# Designing a minibinder for a Fis family transcriptional regulator

An isoleucine on a helix of this Fis family transcriptional regulator lies at the centre of the binding site, ringed by side chains of the starting minibinder. Beside it, the binder's first strand pairs with a target strand.

Target sequence: MPPNKRNQSQVEQRLIKALTKACETAKKHIEGFVWLTHAADYETFPAGFKVVWVFDTQDNKDFALADGAAGYMVDLTEKALKNADVKVRNVATYVYYDSEEECQRTDSGNWPQRMARKGANRKK

Starting binder: SPFAALDGGTTVTFIRDGLPVVPFSKNFSAEENEELFDFIVEEFPEISPEVIEEMRKHRDEVIAAQ

Predicted complex (target, then binder):
Amino acid sequence: MPPNKRNQSQVEQRLIKALTKACETAKKHIEGFVWLTHAADYETFPAGFKVVWVFDTQDNKDFALADGAAGYMVDLTEKALKNADVKVRNVATYVYYDSEEECQRTDSGNWPQRMARKGANRKK
Amino acid sequence: SPFAALDGGTTVTFIRDGLPVVPFSKNFSAEENEELFDFIVEEFPEISPEVIEEMRKHRDEVIAAQ
Repeated sequence: MPPNKRNQSQVEQRLIKALTKACETAKKHIEGFVWLTHAADYETFPAGFKVVWVFDTQDNKDFALADGAAGYMVDLTEKALKNADVKVRNVATYVYYDSEEECQRTDSGNWPQRMARKGANRKK
Repeated sequence: SPFAALDGGTTVTFIRDGLPVVPFSKNFSAEENEELFDFIVEEFPEISPEVIEEMRKHRDEVIAAQ
């Protein structure tokens, strides 16, 4: 059941706080990881929900995934969602991996446009 | 607006350099979007004045479109 409008804003506040901590934690441990973003539509939740972990280059992203970093990032996402009181099943299905280099190549660095495009962000 | 490609109800938050940059949601009330802005400013005092002003402009654009 999606939260009402007042609860949706407070869920977003909790998500921002929890995902910011997850982002800072991951930056200490994953070379080439630079930032994350999330998208949510609380009216249709969990439809359209995603958390995207963004690397500087495609090579650094590919290396980190080959080295097993996806499990770590999924675990951090799961903990952040629990801390924000956001309940979803199979957290990994909402986690995506991308890079600044790829966004520059296909979307001219326009992240809002890339976040709106279906299938733009990469699964592992 | 760089956010025009998003569905009107989709909220997207970018967390760069440990600091959020938040597009405010058309599905939130004006009061909720103001509260979200106040939360960001209070929770993340390291955000530069230039970024805060950009967020304020975006908030105002979203509220005006309601």

Every structure and every effect on binding described here is predicted by computation rather than measured. Each mutant is built on the running best and compared with it. Residues belong to the binder unless marked as the target's.

## The first helix and its flanking loops

Which direction does binding move with Phe39 to Ala?

Result: Downward, in the prediction. Phe39, on the first helix, rests against target Gln13 and Ile16. Alanine reaches only the glutamine, and Phe44 also loses target Ile16, so the ring probably helps bury that hydrophobic side chain.

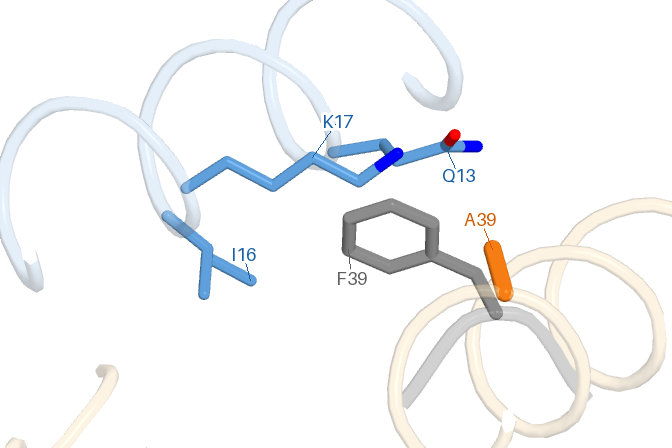
Phe39 to Ala, with the old side chain gray, the new one orange, and target Gln13, Ile16 and Lys17 blue. Here and below, any dashes link polar atoms that lie close in one sampled model; the discussion ignores those that don't recur across predictions.

If the Glu35 to Tyr mutant were made, would it lose grip on the target?

Result: Yes, its grip is expected to loosen. This helix glutamate forms a salt bridge with target Arg6, whereas tyrosine only grazes target Gln13. The lost charge pair may contribute, as may Phe39 slipping off target Ile16.

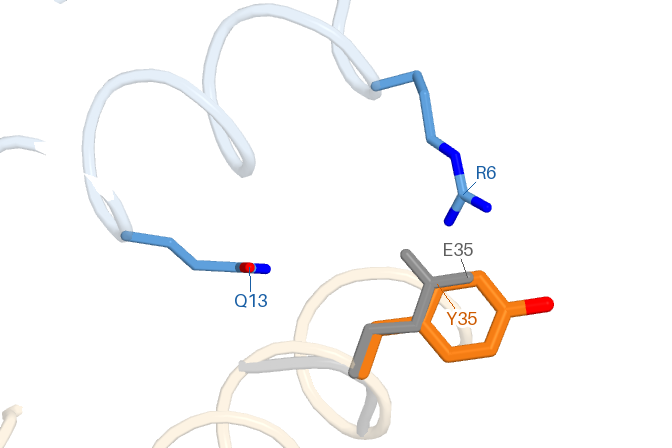
Glu35 to Tyr, with target Arg6 and Gln13.

What does Phe44 to Tyr do to target engagement?

Result: Stronger engagement is predicted, and this mutant becomes the running best. Phe44, in the loop after the helix, lies against target Ile16 and Thr20. Tyrosine adds a hydroxyl and only brushes these and target Lys17, so local packing does not explain the gain. Farther away, Asn27 and Glu32 gain hydrogen bonds to target Gln8.

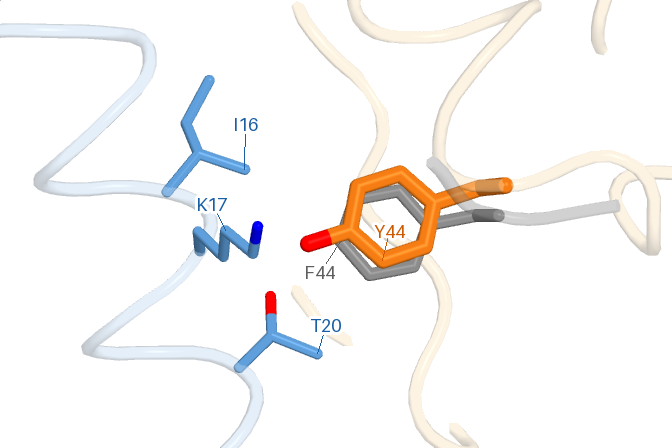
Phe44 to Tyr, with target Ile16, Lys17 and Thr20.

Which way does Phe28 to Leu move binding?

Result: Predicted binding falls. From the loop before the helix, Phe28 spans target Gln8, Ser9, Glu12 and Tyr42. Leucine keeps only target Gln8, which loses its hydrogen bonds to Asn27 and Glu32. In this background, the smaller side chain seems to fill the space less well.

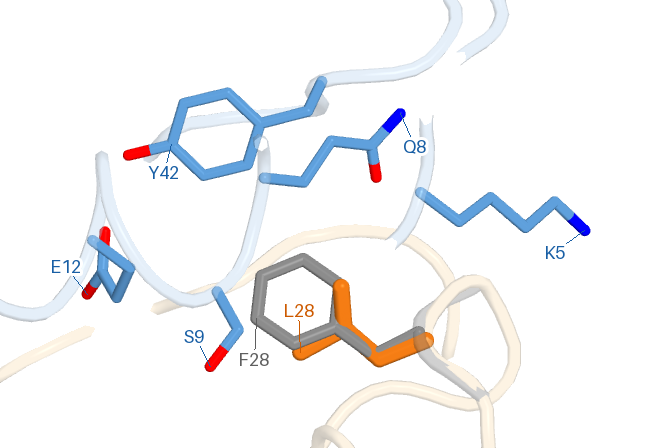
Phe28 to Leu, with target Gln8, Ser9, Glu12 and Tyr42.

## Around the paired strand

Would a mutant combining Leu6 to Asp, Ile15 to Arg, Glu43 to Asn and Tyr44 to Phe lose grip?

Result: Yes, its modelled grip loosens. Ile15, on the first strand, nestles among target Leu19, Thr20, Cys23 and Leu36, and pairs its backbone with the last. Arginine holds none of these, plausibly because charge suits this largely nonpolar patch poorly. Position 6 also leaves target Pro112, and position 43 loses its salt bridge to target Lys17, so the blame cannot be assigned.

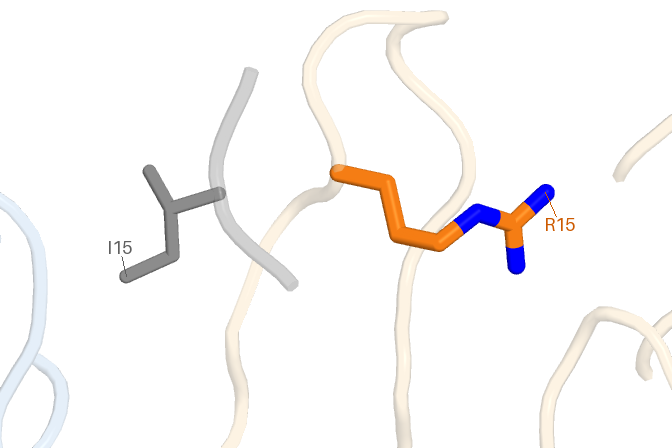
Ile15 to Arg, with the old binder laid onto the new pose and no target residue near enough to draw.

What follows for engagement from Thr10 to Asp?

Result: Weaker engagement is predicted. Thr10, just before the strand, touches target Ala39. Aspartate puts a negative charge near target Asp41, and without a compensating partner nearby, repulsion is a likely cost.

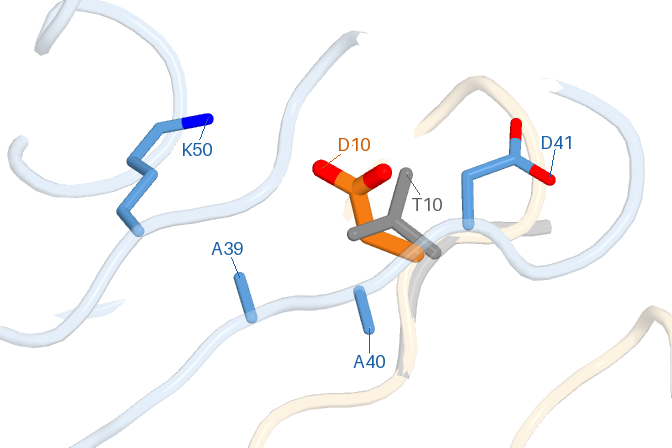
Thr10 to Asp, with target Ala39, Ala40, Asp41 and Lys50.

## Along the first helix

Which direction does binding move with Glu34 to Arg?

Result: Nowhere; the prediction stays about flat. Neither side chain has a lasting contact with the target, which probably explains why the charge reversal is tolerated. Glu34 stays.

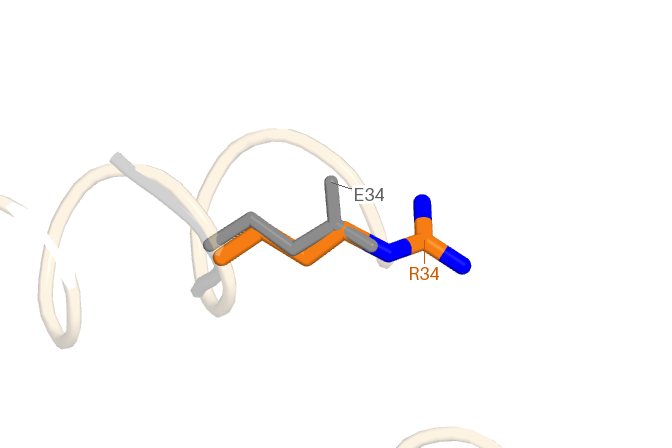
Glu34 to Arg, with no target residue near enough to draw.

Would Ile40 to Val loosen the binder's grip?

Result: No, the computed grip is about the same. The shorter valine lets go of target Ile16, but Val22 and Tyr44 settle against that residue and may compensate. The running best keeps Ile40.

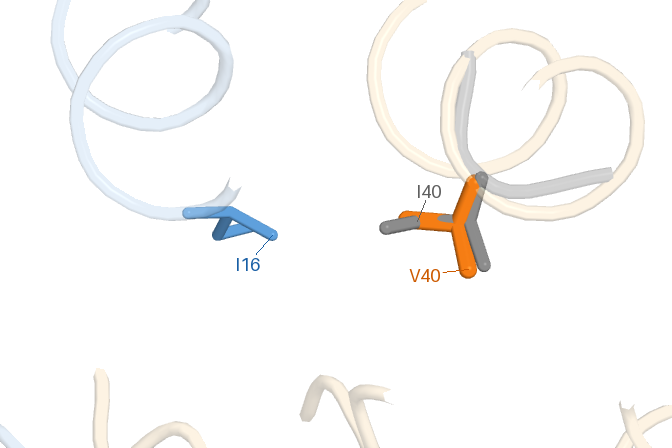
Ile40 to Val, with target Ile16.

How does Glu32 to Asn affect engagement?

Result: Engagement is expected to weaken. Both residues touch target Ser9 and make a backbone hydrogen bond with it, but asparagine loses the bond to target Gln8, perhaps for lack of reach. Packing also thins along the strand at Val12, Thr13 and Phe14.

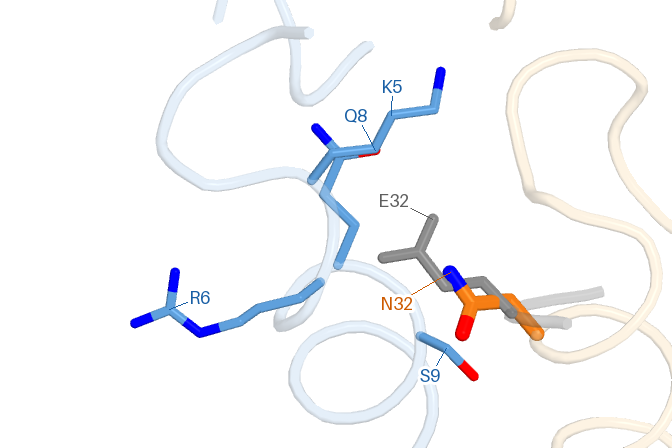
Glu32 to Asn, with target Lys5, Arg6, Gln8 and Ser9.

## Across the strand, helix and loops

Where does binding go with Pro2 to Leu, Thr11 to Ile, Glu43 to Trp and Tyr44 to Asp?

Result: Steeply downward, in the prediction. In the running best, Thr11 touches target Glu12 and pairs with the backbone of target Ala40, while Glu43 bridges to target Lys17. The mutant cannot be placed reliably on the target, so its contacts offer no explanation.

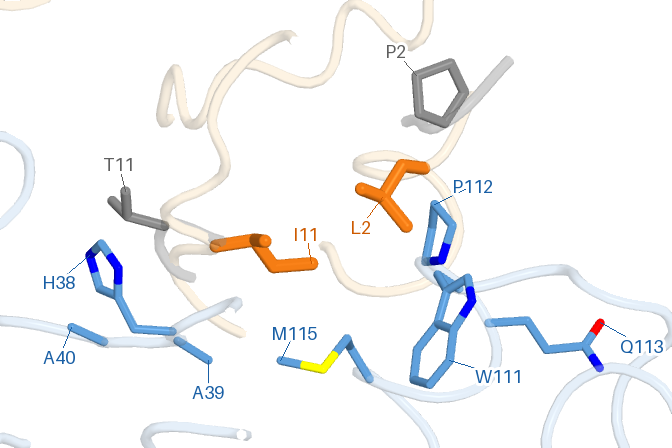
Thr11 to Ile and Pro2 to Leu, laid onto the earlier design's pose, with target His38, Ala39, Ala40 and Pro112.

Would grip be lost with Phe14 to Leu, Arg16 to Phe, Asp17 to Glu and Leu36 to Phe?

Result: Yes, a far looser grip is predicted. Phe14 normally sits among target Trp35, Thr37, Trp111 and Pro112, while Arg16 and Asp17 form salt bridges with target Glu100 and Lys27, respectively. Removing that ring and the positive charge could be costly, but no dependable bound arrangement emerges and no substitution is isolated.

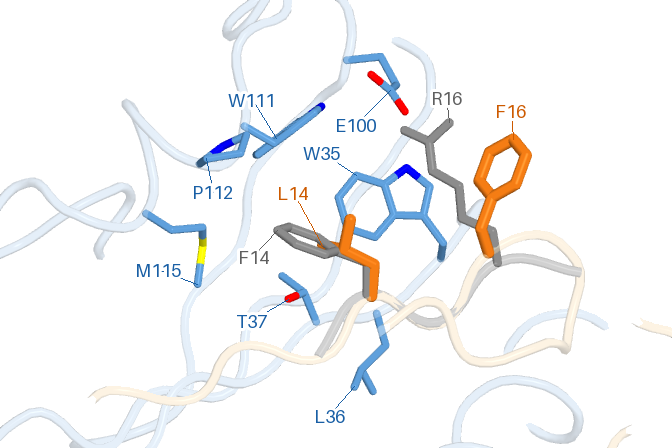
Phe14 to Leu and Arg16 to Phe, with target Trp35, Thr37, Glu100, Trp111 and Pro112.

What is the consequence of Tyr44 to Gln for engagement?

Result: Much weaker engagement is predicted. Glutamine only skims target Thr20, and distant hydrogen bonds to target Gln8 and Ser9 disappear. Tyrosine's own contacts are light, so they hardly explain so large a drop, though its ring may help seat the end of the helix.

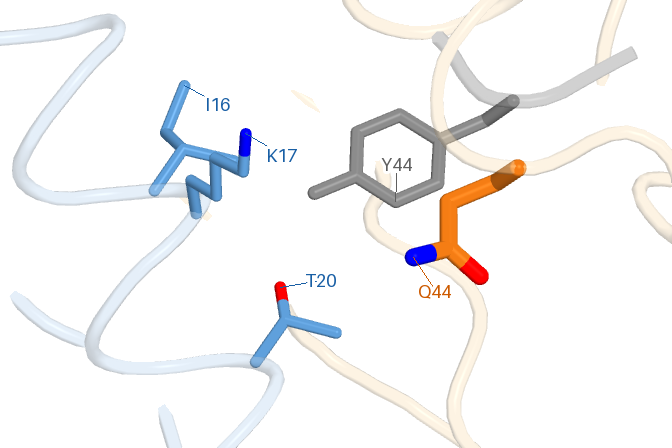
Tyr44 to Gln, with target Ile16, Lys17 and Thr20.

Which way does binding move with Phe28 to Leu, Tyr44 to Phe, Val51 to Lys and His58 to Asn?

Result: Downward, as computed. Leu28 makes only glancing contacts and misses target Glu12 and Tyr42, while Phe44 returns to target Ile16 and Thr20. Both choices fare worse in the earlier single comparisons and may contribute here. Positions 51 and 58, on the second helix, have no stable target contact before or after.

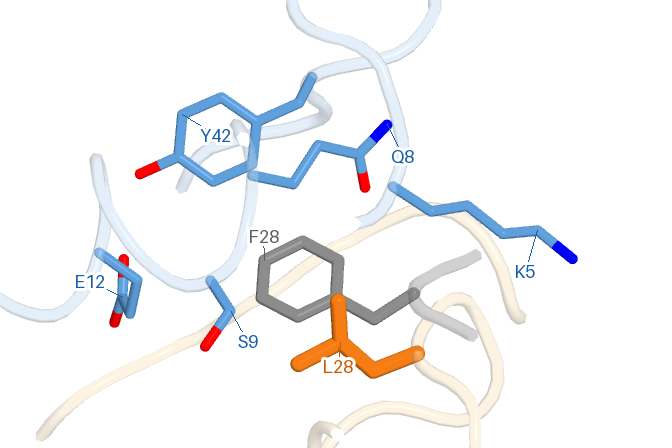
Phe28 to Leu, with target Lys5, Gln8, Ser9, Glu12 and Tyr42.

If Leu6 to Asp, Gly9 to Glu, Ile15 to Phe and Asp17 to Gly were combined, would the binder lose grip?

Result: Yes, its predicted grip loosens greatly. Phe15 still lies against target Leu19, Thr20 and Leu36, but lacks isoleucine's backbone hydrogen bond. Asp6 leaves target Pro112, Glu9 brings like charge near target Asp41, and Gly17 gives up the salt bridge to target Lys27. Any of these could matter.

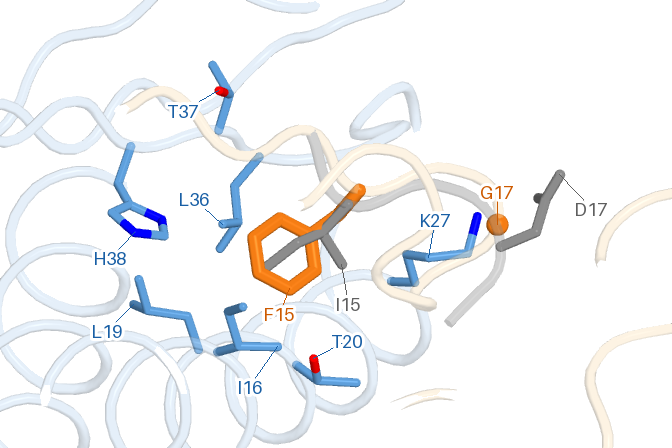
Ile15 to Phe and Asp17 to Gly, with target Leu19, Thr20, Lys27 and Leu36.

What happens to engagement with Glu32 to His?

Result: It is expected to weaken sharply. Histidine keeps target Ser9 and adds contacts with target Lys5 and Arg6. As with asparagine, however, the negative charge and the hydrogen bond to target Gln8 are gone, and here Asn27 also loses target Gln8 and Glu43. The new contacts apparently cannot replace that polar network.

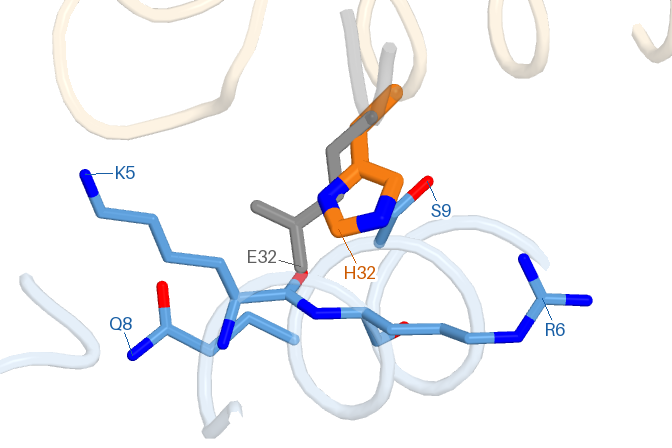
Glu32 to His, with target Lys5, Arg6, Gln8 and Ser9.

## The second strand and the wider interface

Which direction does binding move with Pro23 to Ala?

Result: Upward, in the prediction, and Ala23 joins Tyr44 in the running best. Neither residue at this second-strand position holds the target. Thr10 gains target Ala40 while Val12 loses target Met115, which explains little. Alanine restores a backbone NH and may let the strand settle more comfortably.

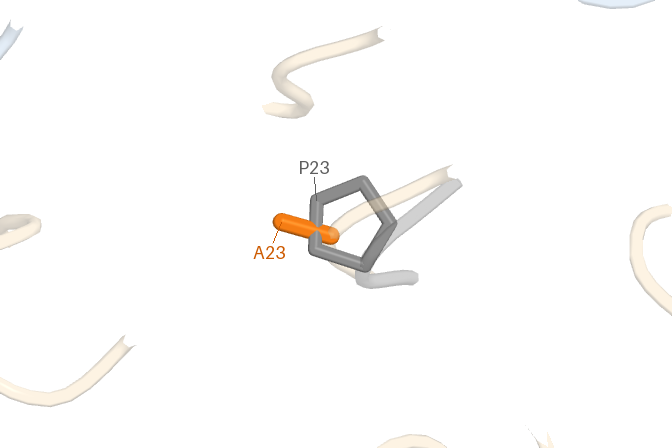
Pro23 to Ala, with no target residue near enough to draw.

Would a mutant with Phe14 to Ala, Phe39 to Ile, Ile40 to Phe and Tyr44 to Gln lose grip?

Result: Yes, its modelled grip is far looser. It removes rings that face target Trp35, Gln13 and Thr20, and adds bulk beside target Ile16. Gln44 is already costly alone, but without a trustworthy model of the complex the contributions remain unclear.

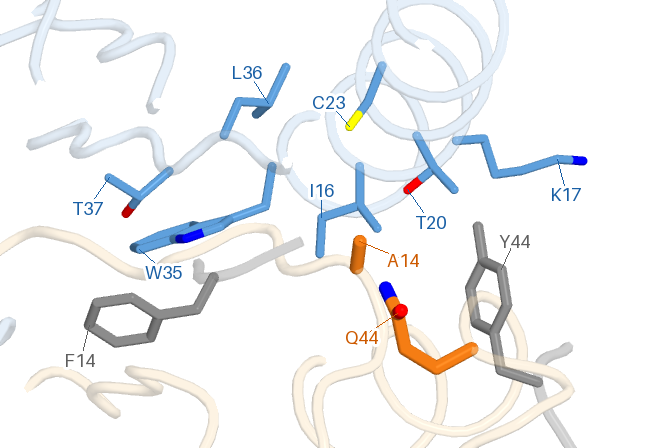
Phe14 to Ala and Tyr44 to Gln, laid onto the earlier design's pose, with target Ile16, Thr20, Trp35 and Thr37.

How does engagement respond to Pro2 to Leu, Thr10 to Asp, Val22 to Thr and Phe28 to Leu?

Result: Stronger engagement is predicted, and all four enter the running best. Asp10 remains near target Asp41 but now forms a salt bridge with target Lys50. Leu28 touches target Gln8 and Tyr42, and Phe14 gains target Trp111 and Met115. Positions 2 and 22 still only brush target Pro112 and Ile16, respectively. Asp10 and Leu28 are each unfavorable alone in an earlier background, so context appears to matter, and no single substitution can take the credit.

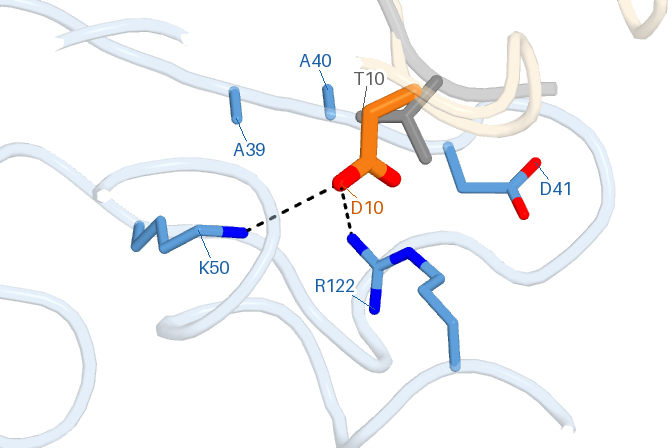
Thr10 to Asp, with target Ala39, Ala40, Asp41, Lys50 and Arg122.

## The whole interface

The best design overall carries Pro2 to Leu, Thr10 to Asp, Val22 to Thr, Pro23 to Ala, Phe28 to Leu and Phe44 to Tyr. It is predicted to bind far better than the start, with a confidently modelled interface.

Final binder: SLFAALDGGDTVTFIRDGLPVTAFSKNLSAEENEELFDFIVEEYPEISPEVIEEMRKHRDEVIAAQ

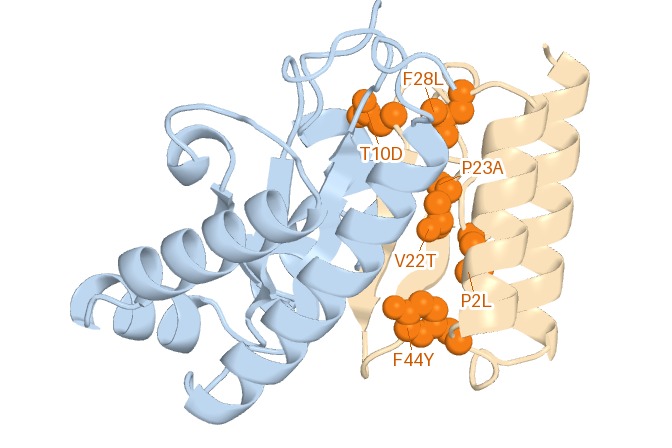
The final complex, with the target pale blue, the binder pale orange, and side chains that differ from the start as orange spheres.

The predictions favor a strand whose Thr11, Thr13 and Ile15 pair with the backbone of target Ala40, His38 and Leu36. The favored designs keep aromatic Phe14 by target Trp35 and Trp111, aliphatic Ile15 by target Leu19, and positive Arg16 by target Glu100, although these three are changed only alongside other substitutions.

Along the target helix, the predictions favor a ring at 39 and tyrosine at 44 near target Ile16, with glutamates at 32 and 35 facing the polar stretch from target Arg6 to Ser9. Position 40 tolerates valine, position 34 tolerates a charge reversal, and alanine is preferred to proline at 23.

They disfavor alanine at 39, glutamine at 44, tyrosine at 35, and asparagine or histidine at 32. Leucine at 28 and an acid near target Asp41 are best avoided as lone changes: they are favored only in a combination where the leucine reaches target Tyr42 and the acid pairs with target Lys50.